The starting design is a nanobody that the modelling cannot place with any certainty on its target, the FabA/FabZ beta-hydroxyacyl-(acyl-carrier-protein) dehydratase from Sporocytophaga. Everything said here about binding comes from computed structures, with nothing measured.

Target: MLQEKNFYKVQAVEPVTEGSLKVRVELNEKHKIFEGHFPGNPVVPGVCMVQMIKEMLSSVLEKELTLVTGDNLKFMNIVNPEVNKFLDFDINYKQLEDSVIKVNNTIFFEDKVFFKFSGTFK

Starting nanobody: QVQLVESGGGLVQPGGSLRLSCAASRSVSSFASVGWYRQAPGKERESVASHIAGLSPKYADSVKGRFTISRDNAKNTVYLQMNSLKPEDTAVYYCTTRKPLELDPSWGQGTQVTVSS

A model of the two together, with the target as the first chain:
């Protein structure tokens, strides 16, 4: 898990309403992932953004989730952890079947949107 | 951190009904999950009903169709409606809640339900 490897730390969580989860995180700009991605120009990989969504949902849903489909991924702005240290996650989820969860997510901070994701987990 | 107080237990005849209540010290709309467990004498604690926000409620097979979990956000209360009670439902019933992204649930002290003719 990226959280266990100190990639990010949860700073705040808003009250959960039915199918809505809002989380603020602080990125660790000194994480070793950024040594390779990219030297001198750290960028949060898209796979790490999806992994963070998965970890937050797995905790809330009390089970280990597996990505089933990535239906739409939109990279709006690059996340540089040295400049964009804080991220807000706006996660909306609903059950399609007993084990399948549909997710729509926006990652942003203040007025800047970085990433939009829609997909399914189980 | 969250204080939970169960009430509504008691002695009831087979076929009867009870509604258990769980008063929370914080708003129930802020919980990722709510649930009810029970423990009969000499047995392990077992899940009876659970509701994760945004999902359908989940029930143990032995109570499905007879028990219903619900929330009242205005009263900060979680309920377990128990209908068609059977002697095998006799147990101490515990309420649980868990905040988003927290590992450990909060537990109440329990309320006794006794189903006997």
């Amino acid at each position: 898990m990226l959280q266990e490897k100190n990639f990010y730390k949860v700073q705040a969580v808003e009250p959960v309403t039915e199918g809505s989860l809002k989380v603020r995180v602080e990125l660790n700009e000194k994480h070793k992932i950024f040594e390779g991605h990219f030297p001198g120009n750290p960028v949060v990989p898209g796979v790490c953004m999806v992994q963070m969504i998965k970890e937050m949902l797995s905790s809330v849903l009390e089970k280990e989730l597996t990505l089933v489909t990535g239906d739409n991924l939109k990279f709006m702005n690059i996340v540089n952890p040295e400049v964009n240290k804080f991220l807000d996650f706006d996660i909306n989820y609903k059950q399609l079947e007993d084990s399948v969860i549909k997710v729509n997510n926006t990652i942003f901070f203040e007025d800047k949107v970085f990433f939009k994701f829609s997909g399914t987990f189980k | 951190q969250v204080q939970l107080v169960e009430s509504g237990g008691g002695l009831v005849q087979p076929g009867g009904s009870l509604r258990l209540s769980c008063a929370a010290s914080r708003s129930v709309s802020s919980f990722a999950s709510v649930g009810w467990y029970r423990q009969a004498p000499g047995k392990e604690r077992e899940s009876v009903a659970s509701h994760i926000a945004g999902l359908s409620p989940k029930y143990a097979d032995s109570v499905k169709g007879r028990f219903t979990i619900s929330r009242d956000n205005a009263k900060n209360t979680v309920y377990l409606q128990m209908n068609s009670l059977k002697p095998e439902d006799t147990a101490v019933y515990y309420c649980t809640t868990r905040k988003p992204l927290e590992l450990d649930p909060s537990w109440g002290q329990g309320t006794q339900v006794t189903v006997s003719s």

Positions run sequentially along each chain, without antibody numbering. Every mutation is in the nanobody, and each round is compared with the current lead, initially the starting design.

Round 1 combines L to F at position 55 in CDR2 with P to L at position 100 and E to G at position 102 in CDR3. Computed binding goes down. Neither version has a dependable pose, so contacts cannot say why.

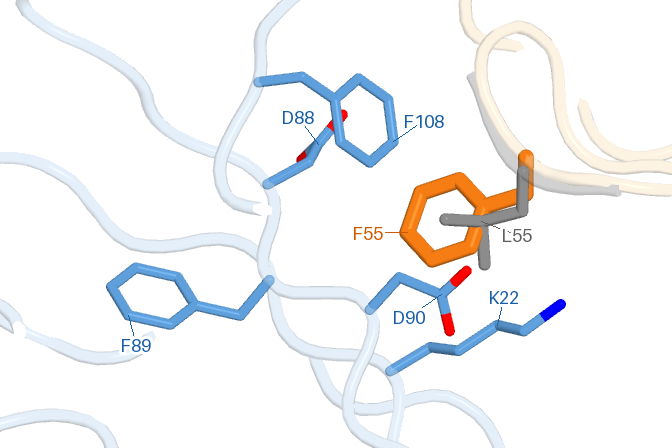
L to F at position 55, with the old binder laid onto the new pose near target D88, F89 and F108; close-ups show old side chains gray, new ones orange and target residues blue. The close-ups each come from a single predicted structure, whose polar contacts are dashed; only those that persist from model to model count as bonds in the text.

Round 2 tries P to L at position 100 alone, and it is predicted to be deleterious. Leucine frees the backbone from proline's ring and adds bulk, but the placement stays uncertain.

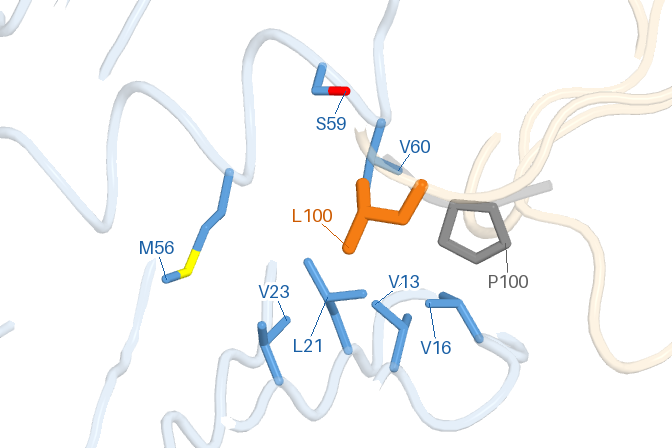
P to L at position 100, with target V13, L21 and V60.

In round 3, A to K at position 53 lowers computed binding. This puts a long, positive side chain in CDR2, with no reliable contacts to interpret.

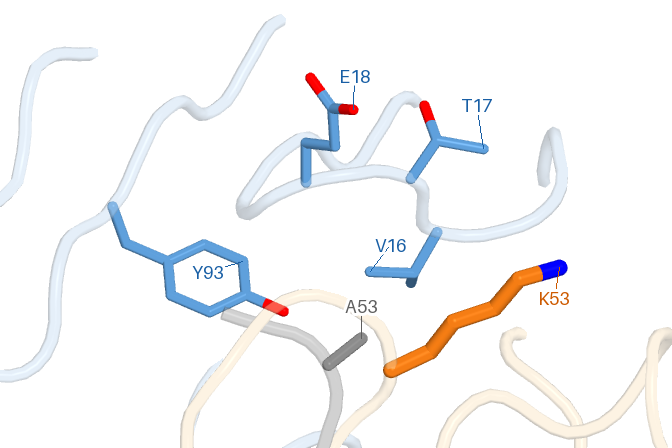
A to K at position 53, with target E18 and Y93.

Round 4 makes L to T at position 55, and the prediction is deleterious. The smaller, more polar residue leaves the pose unresolved.

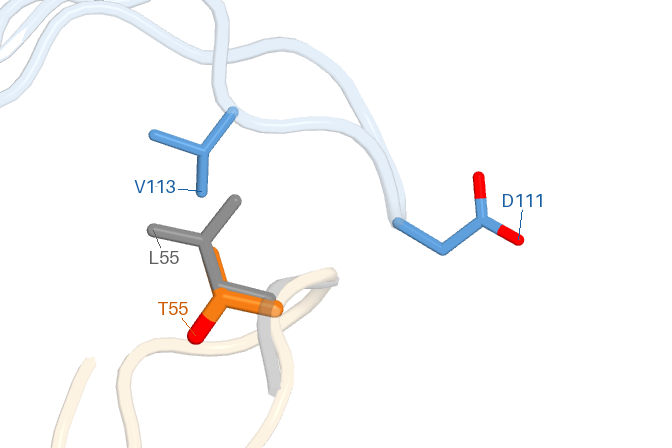
L to T at position 55, with the old binder laid onto the new pose near target D111 and V113.

Round 5 brings together A to V at position 32 in CDR1, I to T at position 52 and L to I at position 55. Computed binding falls. Without a settled interface, the three effects cannot be separated.

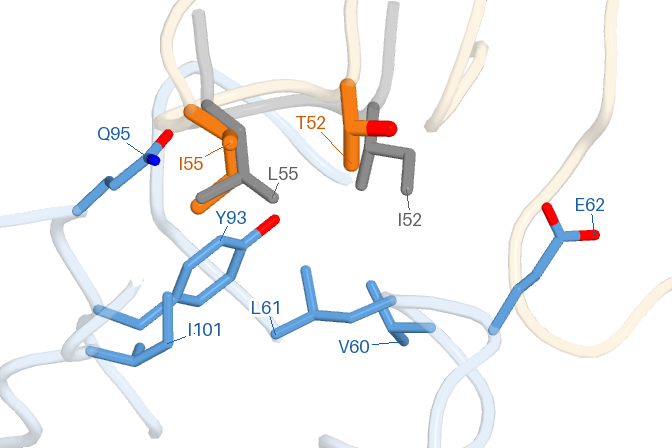
L to I at position 55 and I to T at position 52, with target L61, E62 and Q95.

For round 6, the mutations are S to R at position 30, L to F at position 55 and L to I at position 101. The set is predicted to be deleterious, again with no trustworthy pose to explain it.

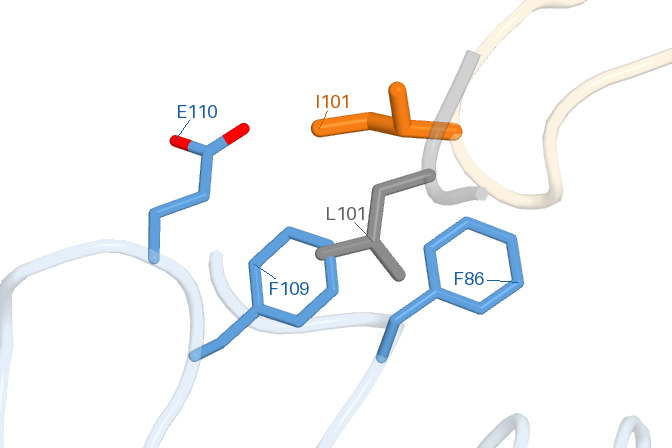
L to I at position 101, with the old binder laid onto the new pose near target F86, F109 and E110.

Round 7 is P to A at position 100, and computed binding goes up. The nanobody now has a defined pose, with A100 just grazing target V13, L21 and V60. Such light contact suggests an indirect benefit: losing proline may let CDR3 settle, so that the neighbouring L101 reaches target V10, V13, V23 and M56. Leucine also removed the proline without helping, so small size probably matters too. This becomes the current lead.

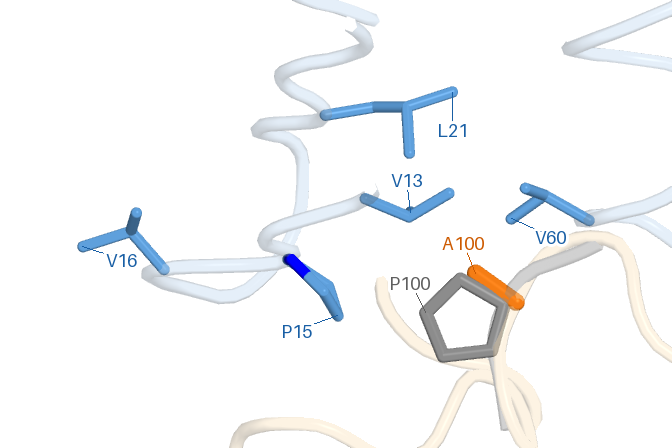
P to A at position 100, with target V13, L21 and V60.

Round 8 takes L to I at position 55, P to T at position 57 and L to I at position 103. Computed binding drops sharply, and the pose becomes unreliable. In the current lead, L55 rests against target L61 and Q95, while P57 and L103 have no consistent target contact. Altered packing or a loosened CDR2 could be responsible.

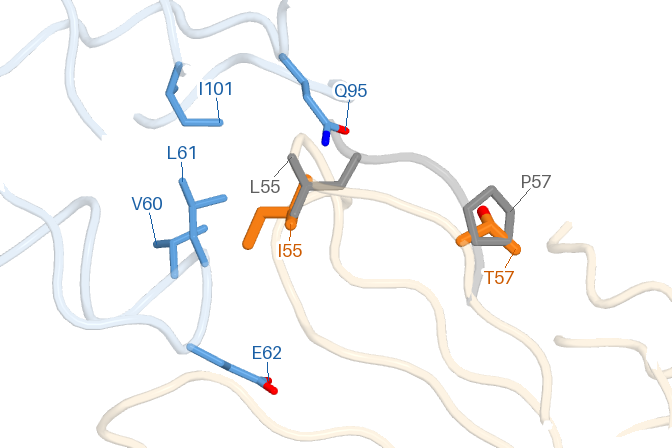
L to I at position 55 and P to T at position 57, laid onto the earlier pose near target L61 and Q95.

In round 9, H to N at position 51 is predicted to be deleterious. H51 has no lasting contact with the target, yet replacing it unsettles the pose. It may support the shape of CDR2, though the contacts do not show this.

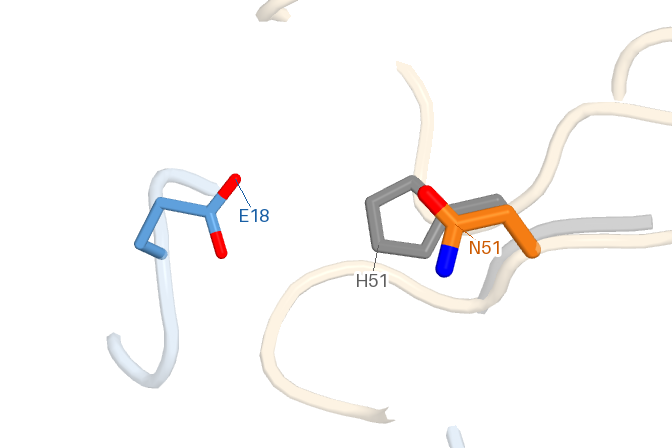
H to N at position 51, with target E18.

Round 10 combines S to E at position 33, I to R at position 52 and R to G at position 98. The predicted effect is strongly deleterious, and no clear pose survives. All three original residues meet target E62: S33 hydrogen-bonds to it, I52 packs against it and target L61, and R98 forms a salt bridge with it. R98 also hydrogen-bonds to the target backbone at S59 and V60. Removing that arginine while bringing a negative charge near E62 is a plausible cause, although no mutation is isolated.

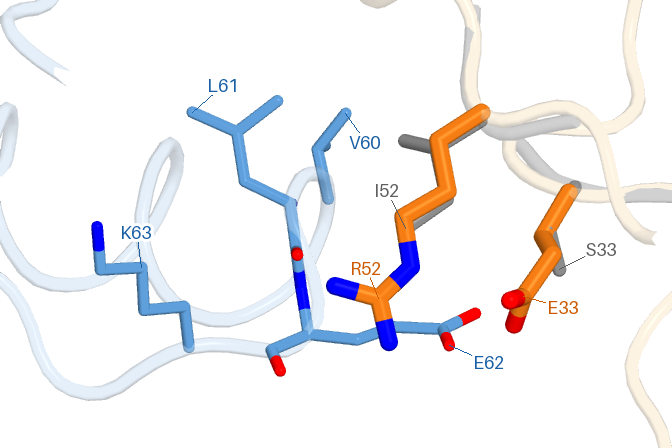
I to R at position 52 and S to E at position 33, laid onto the earlier pose near target L61 and E62.

With A to F at position 53 in round 11, computed binding goes down steeply. A53 makes a backbone hydrogen bond to target Y93, whereas the variant cannot be placed reliably. Phenylalanine has the same backbone, so the ring may be hard to accommodate in this particular design.

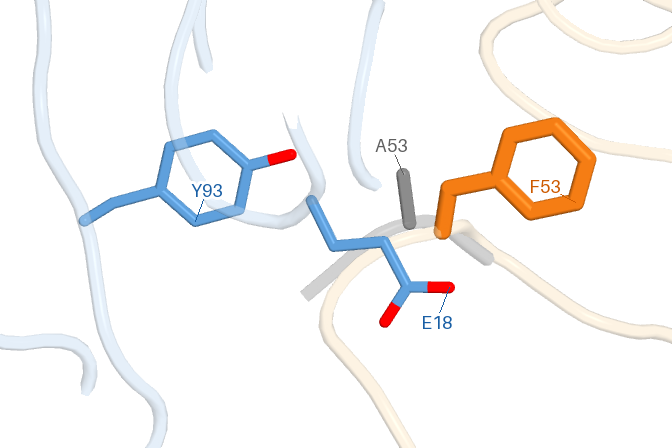
A to F at position 53, with target E18 and Y93.

Round 12 has A to V at position 32, L to I at position 55 and L to F at position 101. Together they are predicted to be beneficial. Where A32 only brushed target V60, V32 packs against both V16 and V60. I55 keeps the contacts with target L61 and Q95 and adds Y93. F101 lies against target V13, V23 and M56, as the leucine did, and trades V10 for S59. Elsewhere, nanobody S56 gains a hydrogen bond to target Q95, while nanobody S33 loses its bond to target E62.

Fuller coverage of a hydrophobic surface probably helps, but the credit belongs to the set. V32 and I55 have both appeared in losing combinations, which shows how little a group result says about each member. All three go into the current lead.

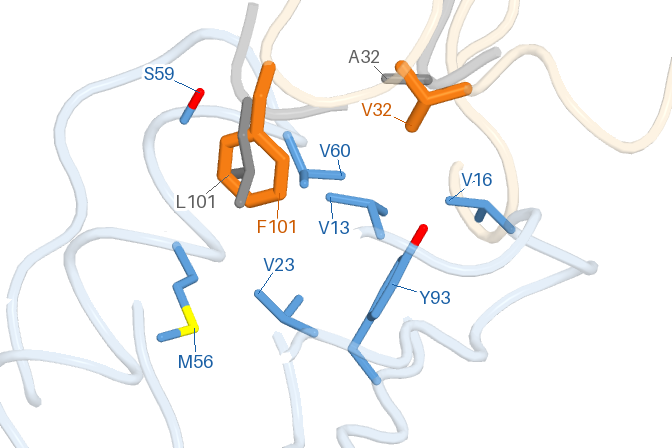
L to F at position 101 and A to V at position 32, with target V13, V16, V23, M56 and V60.

Round 13 tries S to D at position 29, V to F at position 32 and R to I at position 98. Computed binding falls a long way, and the pose is no longer dependable. S29 only skimmed target P15, V16 and T17. Likelier causes are crowding where V32 fitted against target V16 and V60, and isoleucine's inability to replace arginine's bonds to target E62 and the V60 backbone.

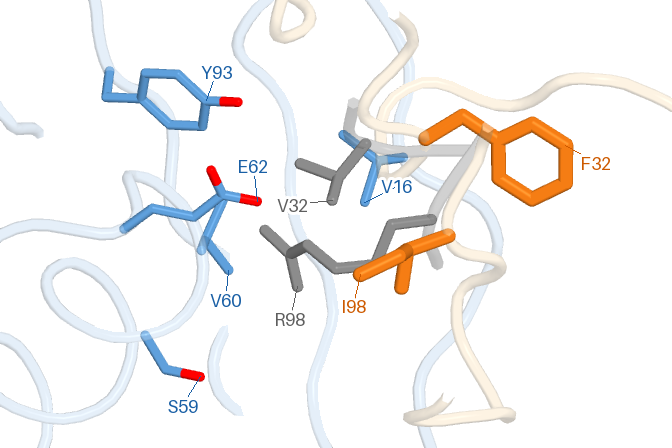
R to I at position 98 and V to F at position 32, laid onto the earlier pose near target V16, V60 and E62.

In round 14, S to K at position 33 raises computed binding. The serine hardly reached target E62, while the lysine lies along it and forms a salt bridge. Added length and positive charge seem to suit this spot, consistent with the poor showing of the set containing glutamate here. K33 is carried forward.

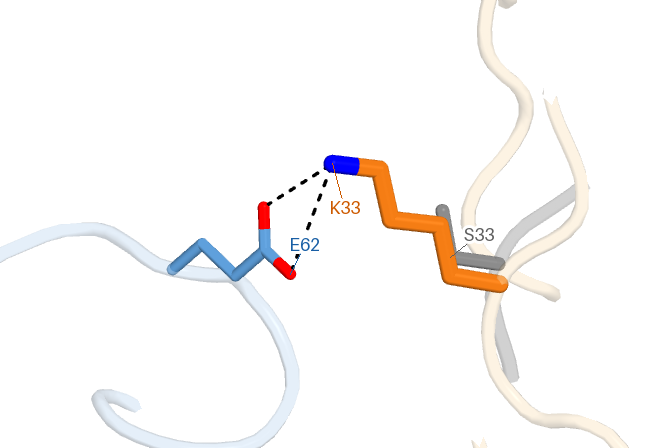
S to K at position 33, with target E62.

Round 15 pairs S to E at position 30 with A to F at position 53, and the pair is predicted to be beneficial. S30 made glancing contact with target P15, and E30 has no steady partner. F53 keeps the backbone hydrogen bond to target Y93 and adds packing against E18, which also gains a salt bridge with nanobody framework residue R71.

The same phenylalanine was strongly deleterious in the round 11 prediction. The mutations adopted since, or the accompanying E30, may let the ring fit, but these possibilities are not separated. Both mutations join the current lead.

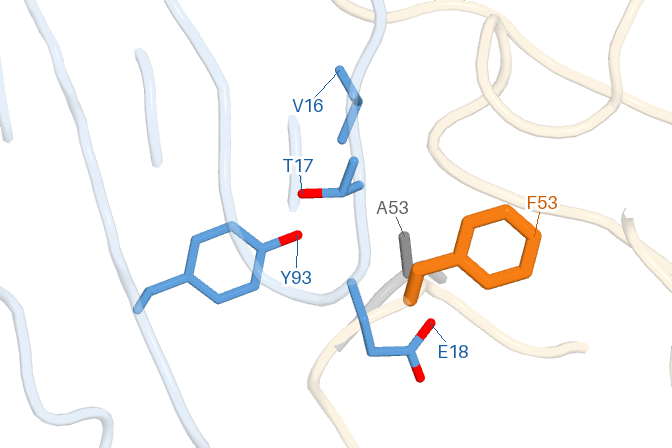
A to F at position 53, with target V16, E18 and Y93.

Round 16, L to I at position 103, is predicted to be neutral. Neither residue holds a contact with the target, which also hints that this mutation was not the main problem in round 8. The current lead keeps L103.

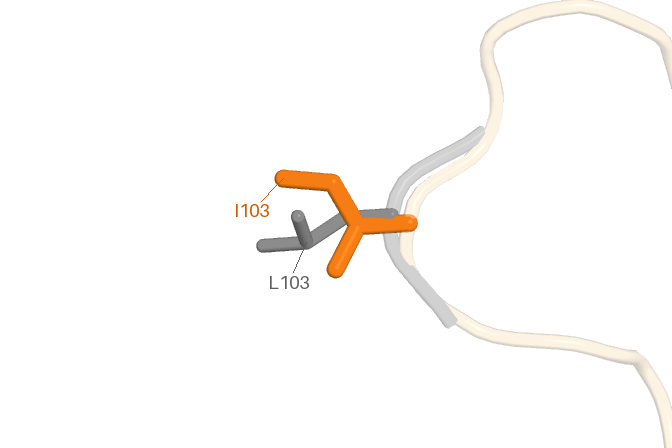
L to I at position 103, with no target residue close enough to draw.

Round 17 makes F to Y at position 101, and computed binding goes down heavily. In the current lead, F101 has come to pack against target V10, V13, L21, V23, M56, S59 and V60. Tyrosine loses L21, V23 and V60, and new packing between nanobody A100 and target V13 does not compensate. The hydroxyl is probably costly to bury among these nonpolar side chains, displacing the ring.

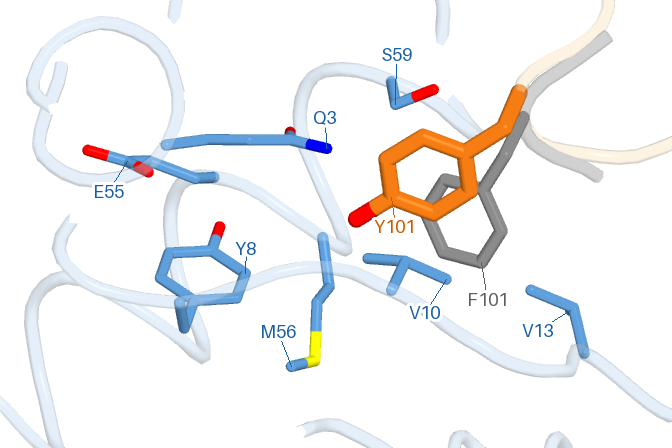
F to Y at position 101, with target V10, V13, M56 and S59.

The best design overall is the one from round 15, carrying E30, V32, K33, F53, I55, A100 and F101. Its predicted binding is far better than that of the start, though the modelled interface is only moderately certain.

Its sequence: QVQLVESGGGLVQPGGSLRLSCAASRSVSEFVKVGWYRQAPGKERESVASHIFGISPKYADSVKGRFTISRDNAKNTVYLQMNSLKPEDTAVYYCTTRKAFELDPSWGQGTQVTVSS

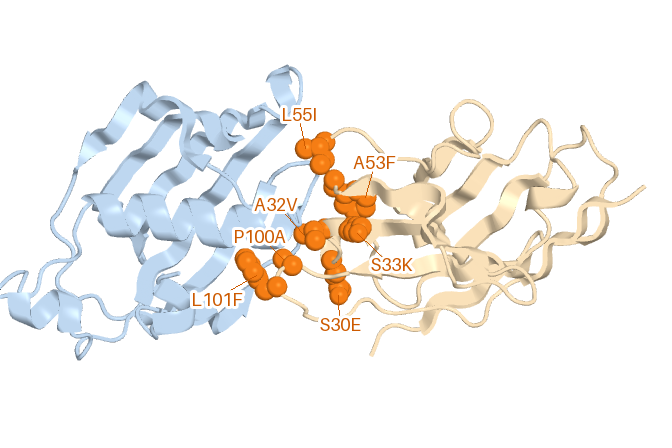
The final complex, with the target pale blue, the binder pale orange and side chains that differ from the start as orange spheres.

For this target, the predictions favor a nonpolar ring at nanobody position 101, set between the target's strand residues V10, V13, L21 and V23 and its helix residues M56, S59 and V60. A small residue at nanobody position 100 appears to help seat it. Compact hydrophobic side chains cover the nearby surface, with V32 on target V16 and V60, and I52 and I55 on target L61.

Around that core, the predictions favor positive partners for the target's glutamates: K33 and R98 for E62, and R71 for E18. Nanobody F53 also packs on E18, but is favored only in the later sequence context. Hydrogen bonds complete the modelled interface, from nanobody S29, F53, S56 and R98 to target V16, Y93, Q95 and V60 respectively.

On the nanobody, the predictions argue against tyrosine at 101, proline or leucine at 100, and asparagine in place of H51. Losing R98, placing an acid at 33 and putting a bulky ring at 32 also look unfavorable, though these were only tried alongside other mutations.